# Reading an antibody interface with HUB1, side chain by side chain

The target was HUB1, a small ubiquitin-like modifier, here from Dothideomycetes fungi. The site covered its N-terminus, a strand with the loop that follows it, and the end of a neighbouring helix. The binder was an antibody Fv of 227 residues.

Target sequence: MIIVTVNDRLGTKAQIPCLASDSVKAFKAMVAAHIGRAPHEIMLKRQGERPFKDVLSLEDYGVSHGVQLDLELDTGD

Starting Fv: VH: QVQLVQSGAEVKKPGASVKVSCKAFGYTFTNYRIHWVRQAPGQGLEWVGWINPNRGETRYAQKFQGRVTMTRDTSISTAYMELSRLRSDDTAVYYCARLDTTLGFSLGSWGQGTMVTVSS VL: DIQMTQSPSSVSASVGDRVTIACQASQYVYYWLNWYQQRPGKAPQLLIYAAIILASGVPSRFSGSGSGTDFTLTINSLQPEDFATYYCQQNYKLPWTFGGGTKLEIK

Predicted structure:
């Protein structure tokens, strides 16, 4: 198990227990359920990078214990 | 420091309603969901529901659906839980607790509890 | 709903003892499992979140283990202040549910 921190643009942090082998899709679904959103309403990324692709895993992006990721909302939809 | 201060004990008759308040101190009230959890005398903990103070969104456990209403007043940083059509088995201590997303979405800060006694 | 079963319902122990408390979920909850301590007449207090992580200020004699459906709270070298009721709680899916509690009493 690893803990990944997701930051929203309002400065709110959330600690998400997960597996490094989880797909981005599965991780986003878990985050979305806990924050009261649909998975398609959120994007996951690092600062200054493109959003993570759903088909890849967290470890494909080098995500490990204690990593912080940015959570952005797609409020235009 | 984070503190949740609840209203005082209530004694009610069956069929009445009760409204419990939970005033928040030491943090930005609208940024954290408030959960309500009850505990009957000598019994375990039972989740009632939550309110997000930002827009007033709520979720209730199915057994309370139709009898519970959670509201808030953001101008005084206060959450409320109202339970209607009270029965003797609603006798419990009612707790408010703050959801802490930095603690794995656990309940990190609790009010002192409000005893609600329902007796005929 | 996900039912949480705690065992034992009560345990009698002495200061300095090691105690373990078991919690079982009726469905897979991964690591979404918390432990709370409740002293008599007081509100619950968070001890452990994400099955294994100690909340701030919690003494290291407390530890959590397990994942999925089977979880354990361990208290090494009991202190007088540890005599309380302990609850597990899943926060994987709504409605959130608690175990029935384990009352830890002084022998």
């Amino acid at each position: 198990m690893i803990i990944v921190t997701v930051n929203d643009r309002l400065g709110t942090k959330a600690q998400i227990p997960c597996l490094a082998s989880d797909s981005v899709k599965a991780f986003k679904a878990m985050v979305a359920a806990h924050i009261g959103r649909a998975p398609h309403e959120i994007m996951l990324k690092r600062q200054g990078e493109r959003p993570f692709k759903d088909v890849l895993s967290l470890e494909d992006y080098g995500v490990s214990h204690g990593v912080q990721l940015d959570l952005e909302l797609d409020t235009g939809d | 420091q984070v503190q949740l201060v609840q209203s005082g004990a209530e004694v009610k008759k069956p069929g009445a309603s009760v409204k419990v308040s939970c005033k928040a101190f030491g943090y930005t009230f609208t940024n954290y969901r408030i959960h309500w959890v009850r505990q009957a005398p000598g019994q375990g903990l039972e989740w009632v529901g939550w309110i997000n103070p930002n827009r007033g969104e709520t979720r209730y456990a199915q057994k309370f659906q139709g009898r519970v209403t959670m509201t808030r007043d953001t101008s005084i940083s206060t959450a409320y839980m109202e339970l209607s059509r009270l029965r003797s088995d609603d006798t419990a201590v009612y707790y408010c607790a703050r959801l802490d997303t930095t603690l794995g979405f656990s309940l990190g800060s609790w009010g002192q509890g409000t005893m609600v006694t329902v007796s005929s | 709903d996900i039912q949480m079963t705690q065992s034992p319902s009560s345990v009698s122990a002495s200061v300095g003892d090691r105690v373990t408390i078991a919690c079982q979920a009726s469905q897979y909850v991964y690591y979404w499992l918390n432990w709370y301590q409740q002293r008599p007449g007081k509100a619950p207090q968070l001890l452990i979140y994400a099955a294994i992580i100690l909340a701030s200020g919690v003494p290291s004699r407390f530890s959590g283990s397990g994942s999925g459906t089977d979880f354990t709270l361990t208290i090494n070298s009991l202190q007088p202040e540890d005599f309380a009721t302990y609850y597990c709680q899943q926060n994987y899916k709504l409605p959130w549910t608690f175990g029935g509690g384990t009352k830890l009493e002084i022998k």

All structures and binding effects described here came from computation, not measurement. Numbering runs sequentially along each chain rather than by an antibody scheme. Binder residues carry VH or VL, and unprefixed residues belong to the target.

In the starting design, which served as the first template, VH Thr101 hydrogen-bonded to the target strand at the backbones of Lys13 and Gln15. VH Phe105 and VL Trp32 each spanned strand and helix, while VH Arg33 and VL Asn91 made hydrogen bonds to His34. CDR-L1 and CDR-L2 together covered the nonpolar patch of Met1, Ile3 and Pro17.

## The light chain at Asp22 and His34

The first variant paired VL Tyr30Arg with VL Tyr31Phe, and the predicted verdict was strongly beneficial. Both positions lie in CDR-L1. VL Tyr30 had made no lasting contact, whereas the arginine formed a salt bridge with the target's Asp22. VL Phe31 kept the tyrosine's contacts with Met1 and Pro17 and added Cys18 and Leu19, a greasy surface that plausibly suited a ring without a hydroxyl. Since the mutations came together, neither could claim the gain alone. The pair became the new template.

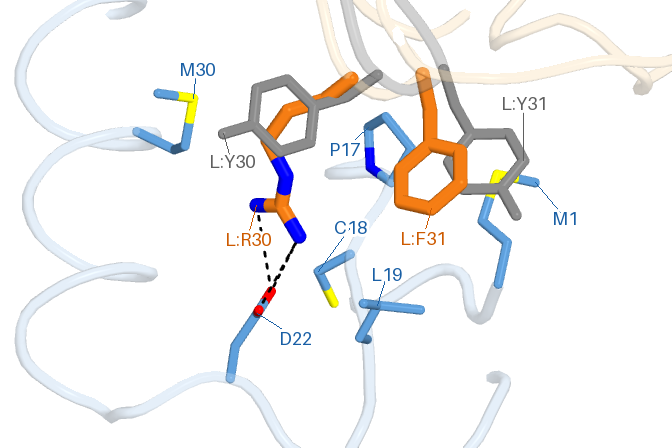
VL Tyr30Arg and VL Tyr31Phe, with old side chains in gray, new ones in orange, and target Met1, Pro17, Cys18, Leu19, Asp22 and Met30 in blue. Each close-up shows one of several predicted models, with close polar atoms joined by dashes; the text goes by what most predictions agree on, which may be fewer bonds.

Basically, VL Asn91His pushed predicted binding sharply downward. This CDR-L3 residue kept its backbone hydrogen bond to His34 and added another bond to the same residue, while VH Trp50 settled against Gly36. However, VH Thr102 came off Lys13, and VL Tyr49 lost its hydrogen bond to Gln15. The bulkier ring may have shifted the Fv toward the helix at the strand's expense, so the asparagine stayed.

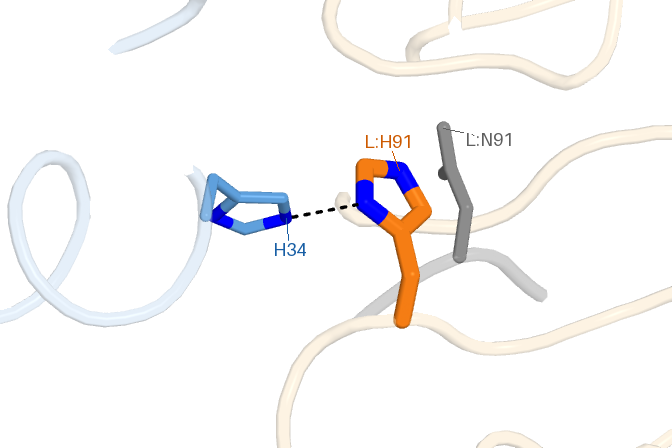
VL Asn91His beside target His34.

## Heavy-chain loops at the rim

With VH Leu103Thr, binding to the target dropped, per the model. Neither side chain at this CDR-H3 position held a steady contact. Elsewhere, VH Tyr32 met Thr12 and VL Arg30 met Leu19, but the bond from VL Tyr49 to Gln15 disappeared. A beta-branched residue might have altered the loop's shape, though the contacts gave no direct explanation. The leucine was kept.

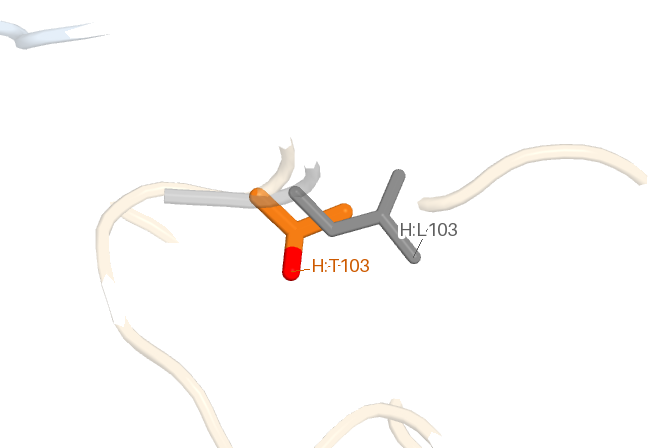
VH Leu103Thr, with no target residue near enough to draw.

In the case of VH Asn52Asp, affinity for the target was expected to increase. This CDR-H2 position had no stable target contact before or after, so the contacts did not explain the gain. Aspartate is nearly the same shape as asparagine but negatively charged, which made a longer-range electrostatic effect or a steadier loop a reasonable guess. The mutation joined the template.

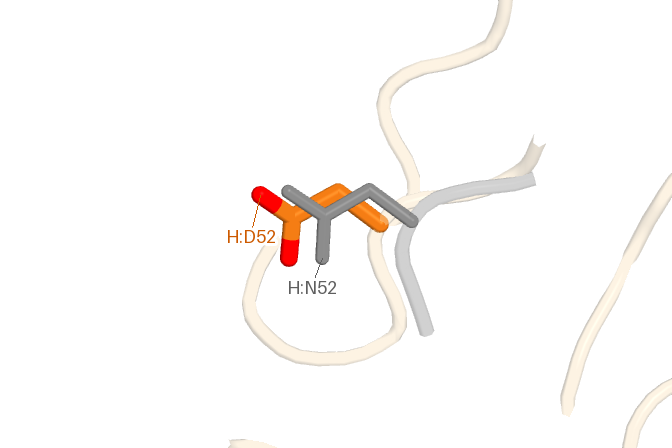
VH Asn52Asp, with no target residue within drawing range.

## The light chain around Pro17

The VL Ala50Leu variant came next, and the computed verdict was inconsequential. In CDR-L2, the alanine had rested against Met1 and Pro17, while the leucine reached Ile3 and Pro17. Leu19 exchanged VL Phe31 for VL Arg30 as a partner, and VL Ile53 lost Met1. The extra bulk seemed to redistribute packing without improving it, and the template kept alanine.

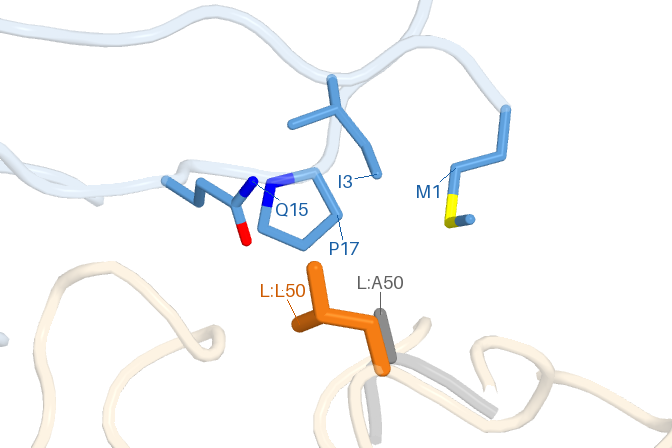
VL Ala50Leu among target Met1, Ile3, Gln15 and Pro17.

Put simply, VL Trp32Phe drove modelled binding far downward. The CDR-L1 tryptophan had touched Ile16 and Pro17 on the strand and Met30 and His34 on the helix. Phenylalanine kept all but Ile16. Meanwhile, VL Arg30 replaced VL Tyr92 against Met30, and VH Arg55 came close to the similarly charged Arg37. The smaller ring apparently could not fill the space between strand and helix as the indole had, and it was not adopted.

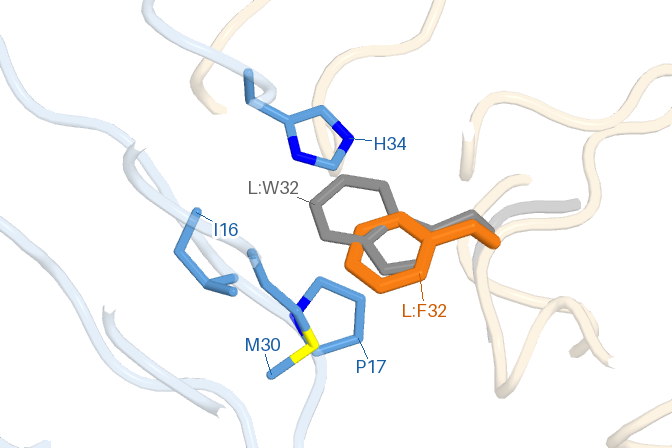
VL Trp32Phe with target Ile16, Pro17, Met30 and His34.

When VL Phe31Val was tried, predicted binding fell steeply. The phenylalanine had lain across Met1, Pro17, Cys18 and Leu19. The valine variant gave no reliable bound structure, so its contacts could not be described. A short, branched side chain probably lacked the reach to cover that patch.

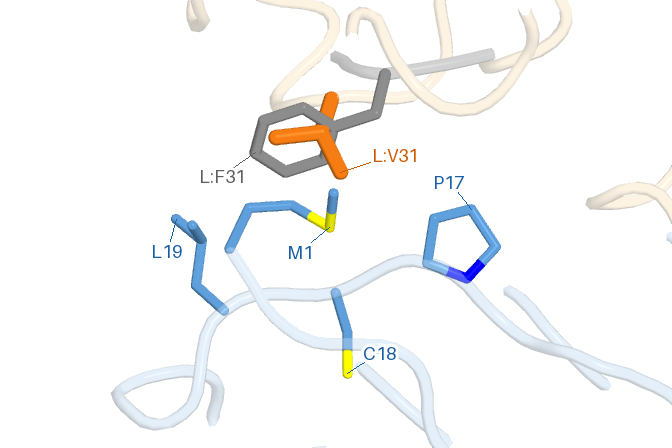
VL Phe31Val with target Met1, Pro17, Cys18 and Leu19.

With VL Phe31Leu, affinity was expected to decrease greatly. Here too, the model could not place the Fv with confidence. Leucine is longer than valine and thoroughly hydrophobic, so the two results suggested that the surface from Met1 to Leu19 preferred a broad, flat ring to an aliphatic group. VL Phe31 remained in the template.

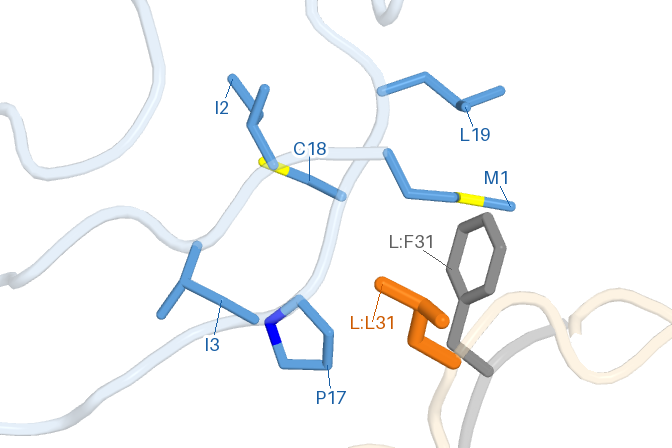
VL Phe31Leu with target Met1, Ile2, Ile3, Pro17, Cys18 and Leu19.

## Along CDR-H3 and CDR-L3

For the variant combining VH Gly108Ala and VL Lys93Gly, the predicted verdict was detrimental. Neither the CDR-H3 position nor the CDR-L3 one engaged the target steadily in either form. VH Arg55 did approach Arg37, a potentially repulsive pairing. Removing a glycine from one loop and adding one to another could have changed how both sat, but the effects could not be separated. Both mutations were dropped.

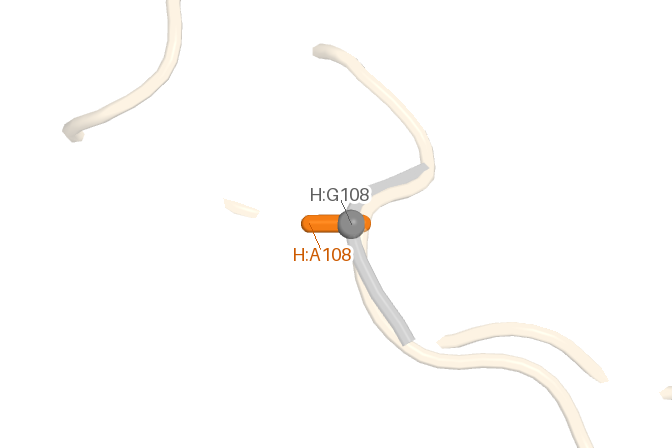
VH Gly108Ala, with no target residue close enough to show.

In short, VH Gly104Ala pushed computed binding upward. The CDR-H3 glycine had only grazed Gln15, and the alanine brushed both Gln15 and Pro17. Its methyl group may have filled a small gap, or restricted a flexible backbone so that the loop cost less to order on binding. The mutation was carried into the template.

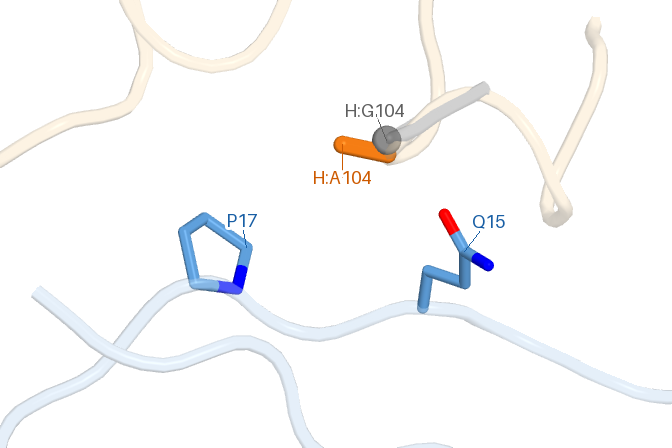
VH Gly104Ala next to target Gln15 and Pro17.

## Facing the helix

VL Trp32Ser was tried, and binding dropped heavily, per the model. Serine retained none of the tryptophan's packing against Ile16, Pro17, Met30 and His34. Although VH Ala104 closed in on Pro17, VH Thr102 lost Lys13, VH Phe105 lost Ile35 and VL Tyr92 lost Met30. Losses across both chains suggested that the indole also helped seat its neighbours, and it was retained.

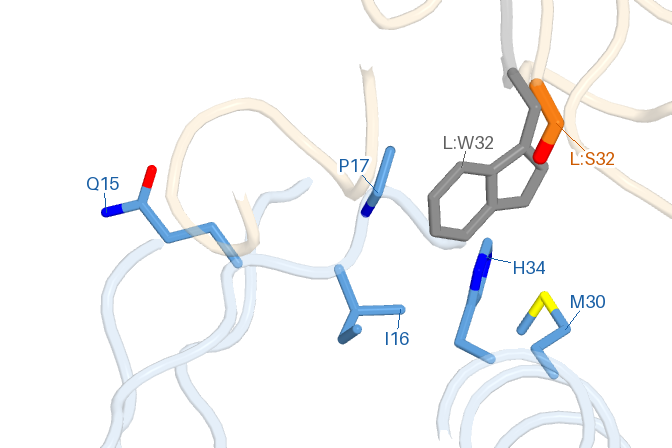
VL Trp32Ser with target Gln15, Ile16, Pro17, Met30 and His34.

In the case of VL Tyr92Phe, affinity was predicted to stay about where it was. Either ring at this CDR-L3 position leaned on Met30. Aromatic rings pair well with methionine, and the hydroxyl appeared to contribute little. The template kept its tyrosine.

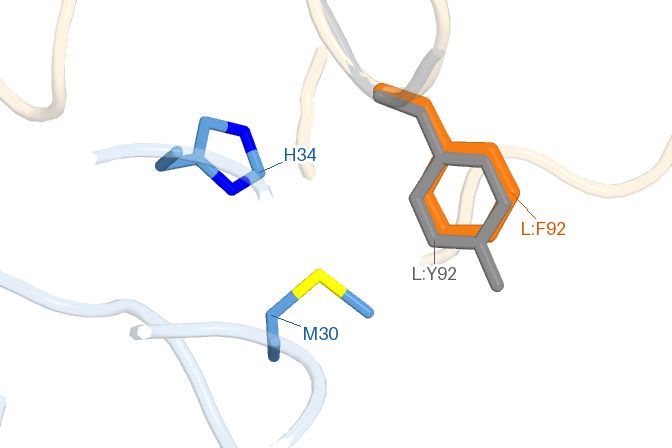
VL Tyr92Phe beside target Met30 and His34.

The modelled verdict on VH Arg33Pro was detrimental. The CDR-H1 arginine had hydrogen-bonded to the backbones of His34 and Ile35, while proline made no persistent contact. The end of a helix exposes carbonyl oxygens that suit a positively charged donor. Proline has no such donor and may also have strained the loop, so the arginine stayed.

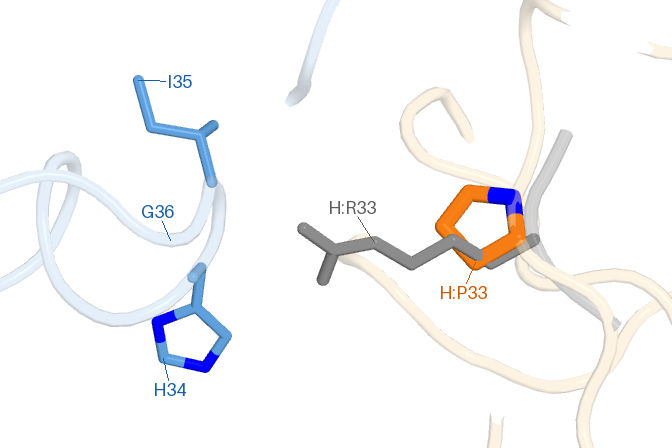
VH Arg33Pro with target His34, Ile35 and Gly36.

Basically, VL Trp32His sent predicted binding a long way down. Of the tryptophan's partners, histidine held only Met30. The contacts of VH Thr102 with Lys13, VH Phe105 with Ile35 and VL Tyr92 with Met30 vanished, as they had with serine. New packing of VH Arg33 against Ile35 and VH Ala104 against Pro17 evidently did not compensate. A small polar ring seemed a poor match for this broad, largely nonpolar surface, and the template was unchanged.

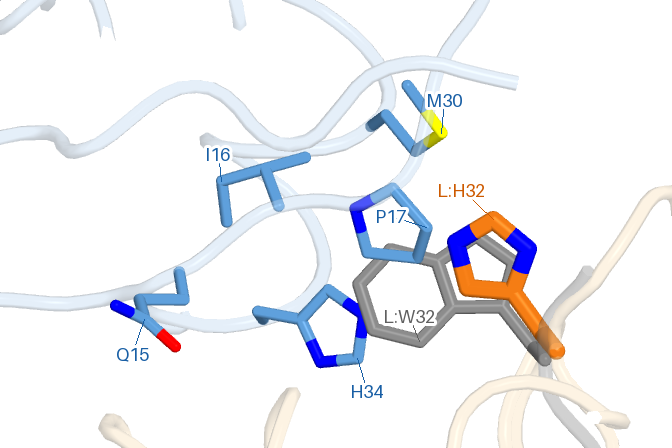
VL Trp32His with target Gln15, Ile16, Pro17, Met30 and His34.

## The strand and its flanks

On trying VH Ala104His, the model showed a large fall in binding. Alanine had sat lightly against Gln15 and Pro17, but no trustworthy arrangement of the complex emerged for histidine. Given that alanine had outranked glycine, the likely reading was that there was room for a methyl group and too little for a ring. VH Ala104 stayed.

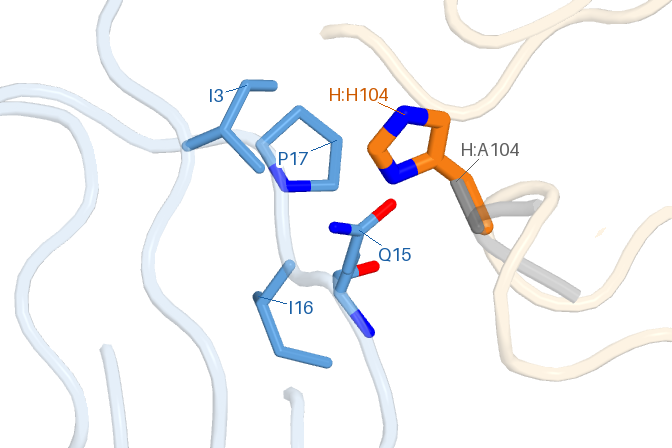
VH Ala104His with target Ile3, Gln15, Ile16 and Pro17.

With VL Ile53Leu, expected affinity stayed roughly level. The CDR-L2 isoleucine had touched Met1 and Ile3, and leucine kept only Ile3. Other light-chain residues also covered Met1, which may explain why the loss mattered so little. The mutation was not carried forward.

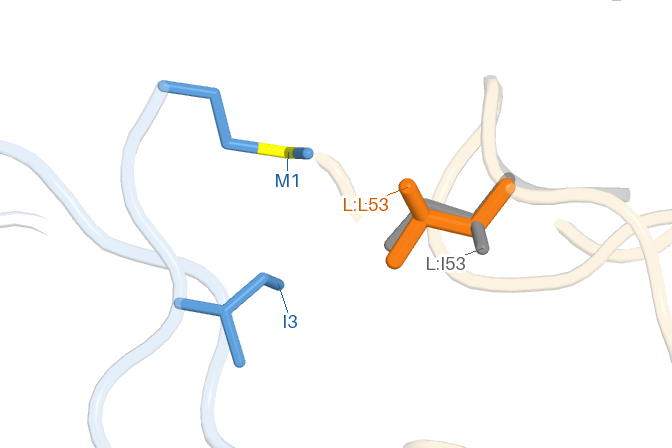
VL Ile53Leu beside target Met1 and Ile3.

For VH Thr102Lys, the computed verdict was inconsequential. Both residues at this CDR-H3 position packed against the target's Lys13. Two lysines might be expected to repel, but their long hydrocarbon stems can touch while the charged tips point apart, which may have happened here. The template kept threonine.

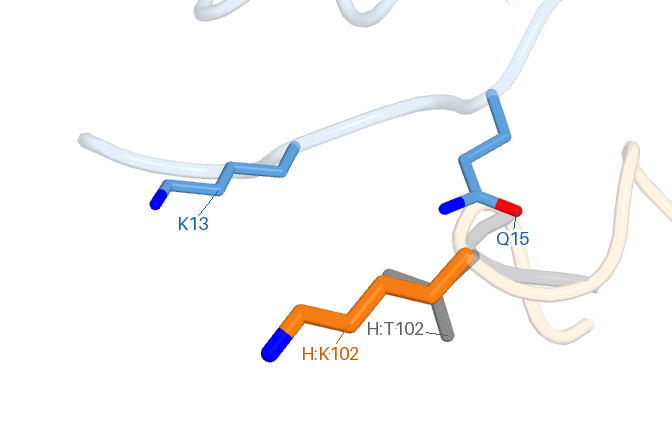
VH Thr102Lys beside target Lys13 and Gln15.

Put simply, VL Arg30Ile moved predicted binding downward. The salt bridge to Asp22 was lost, and isoleucine made only glancing contact with Met30, although VH Ala104 settled onto Pro17. Because VL Phe31 was present throughout, this comparison suggested that the charge pair had value of its own. The arginine was kept.

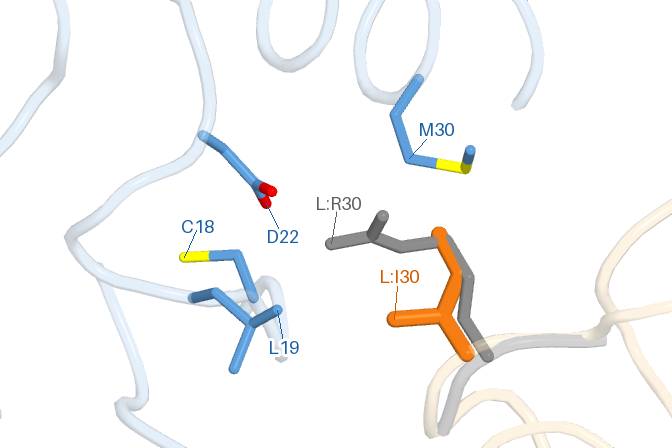
VL Arg30Ile with target Cys18, Leu19, Asp22 and Met30.

## The interface as a whole

The best design carried VL Tyr30Arg, VL Tyr31Phe, VH Asn52Asp and VH Gly104Ala. Its predicted binding was far better than that of the start, and its interface was modelled with confidence.

Final Fv: VH: QVQLVQSGAEVKKPGASVKVSCKAFGYTFTNYRIHWVRQAPGQGLEWVGWIDPNRGETRYAQKFQGRVTMTRDTSISTAYMELSRLRSDDTAVYYCARLDTTLAFSLGSWGQGTMVTVSS VL: DIQMTQSPSSVSASVGDRVTIACQASQYVRFWLNWYQQRPGKAPQLLIYAAIILASGVPSRFSGSGSGTDFTLTINSLQPEDFATYYCQQNYKLPWTFGGGTKLEIK

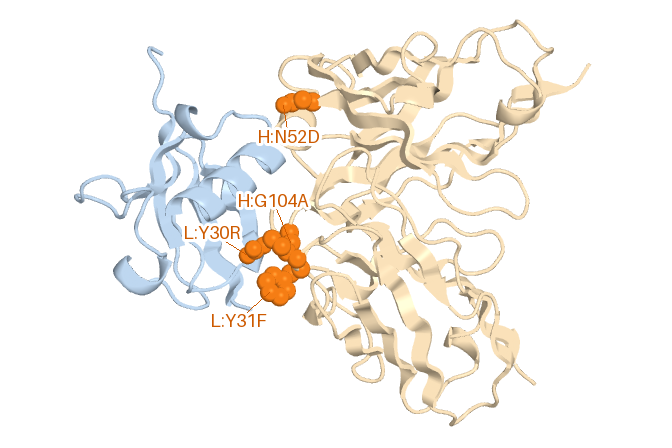
The whole final complex, with the target in pale blue, the binder in pale orange and the side chains that differ from the start as orange spheres.

The predictions favored an aromatic core in CDR-L1, with tryptophan at VL 32 bridging strand and helix and phenylalanine at VL 31 covering Met1, Pro17, Cys18 and Leu19. Around that core, they favored arginine at VL 30 for Asp22, arginine at VH 33 for the backbone at the helix end, and asparagine at VL 91 beside His34. Alanine was preferred at VH 104, as was aspartate at VH 52, the latter for reasons the contacts did not reveal. VH Thr101 and VH Phe105 held the strand and helix in both the starting and final models, but no variant tested them.

The edges looked more tolerant, accepting leucine at VL 50 or VL 53, phenylalanine at VL 92 and lysine at VH 102 with little predicted change. The predictions argued against shrinking the core aromatics, placing a histidine ring at VH 104 or VL 91, and removing either anchoring arginine. They also discouraged treating loop residues such as VH Leu103 as free to change merely because they made no steady contact with HUB1.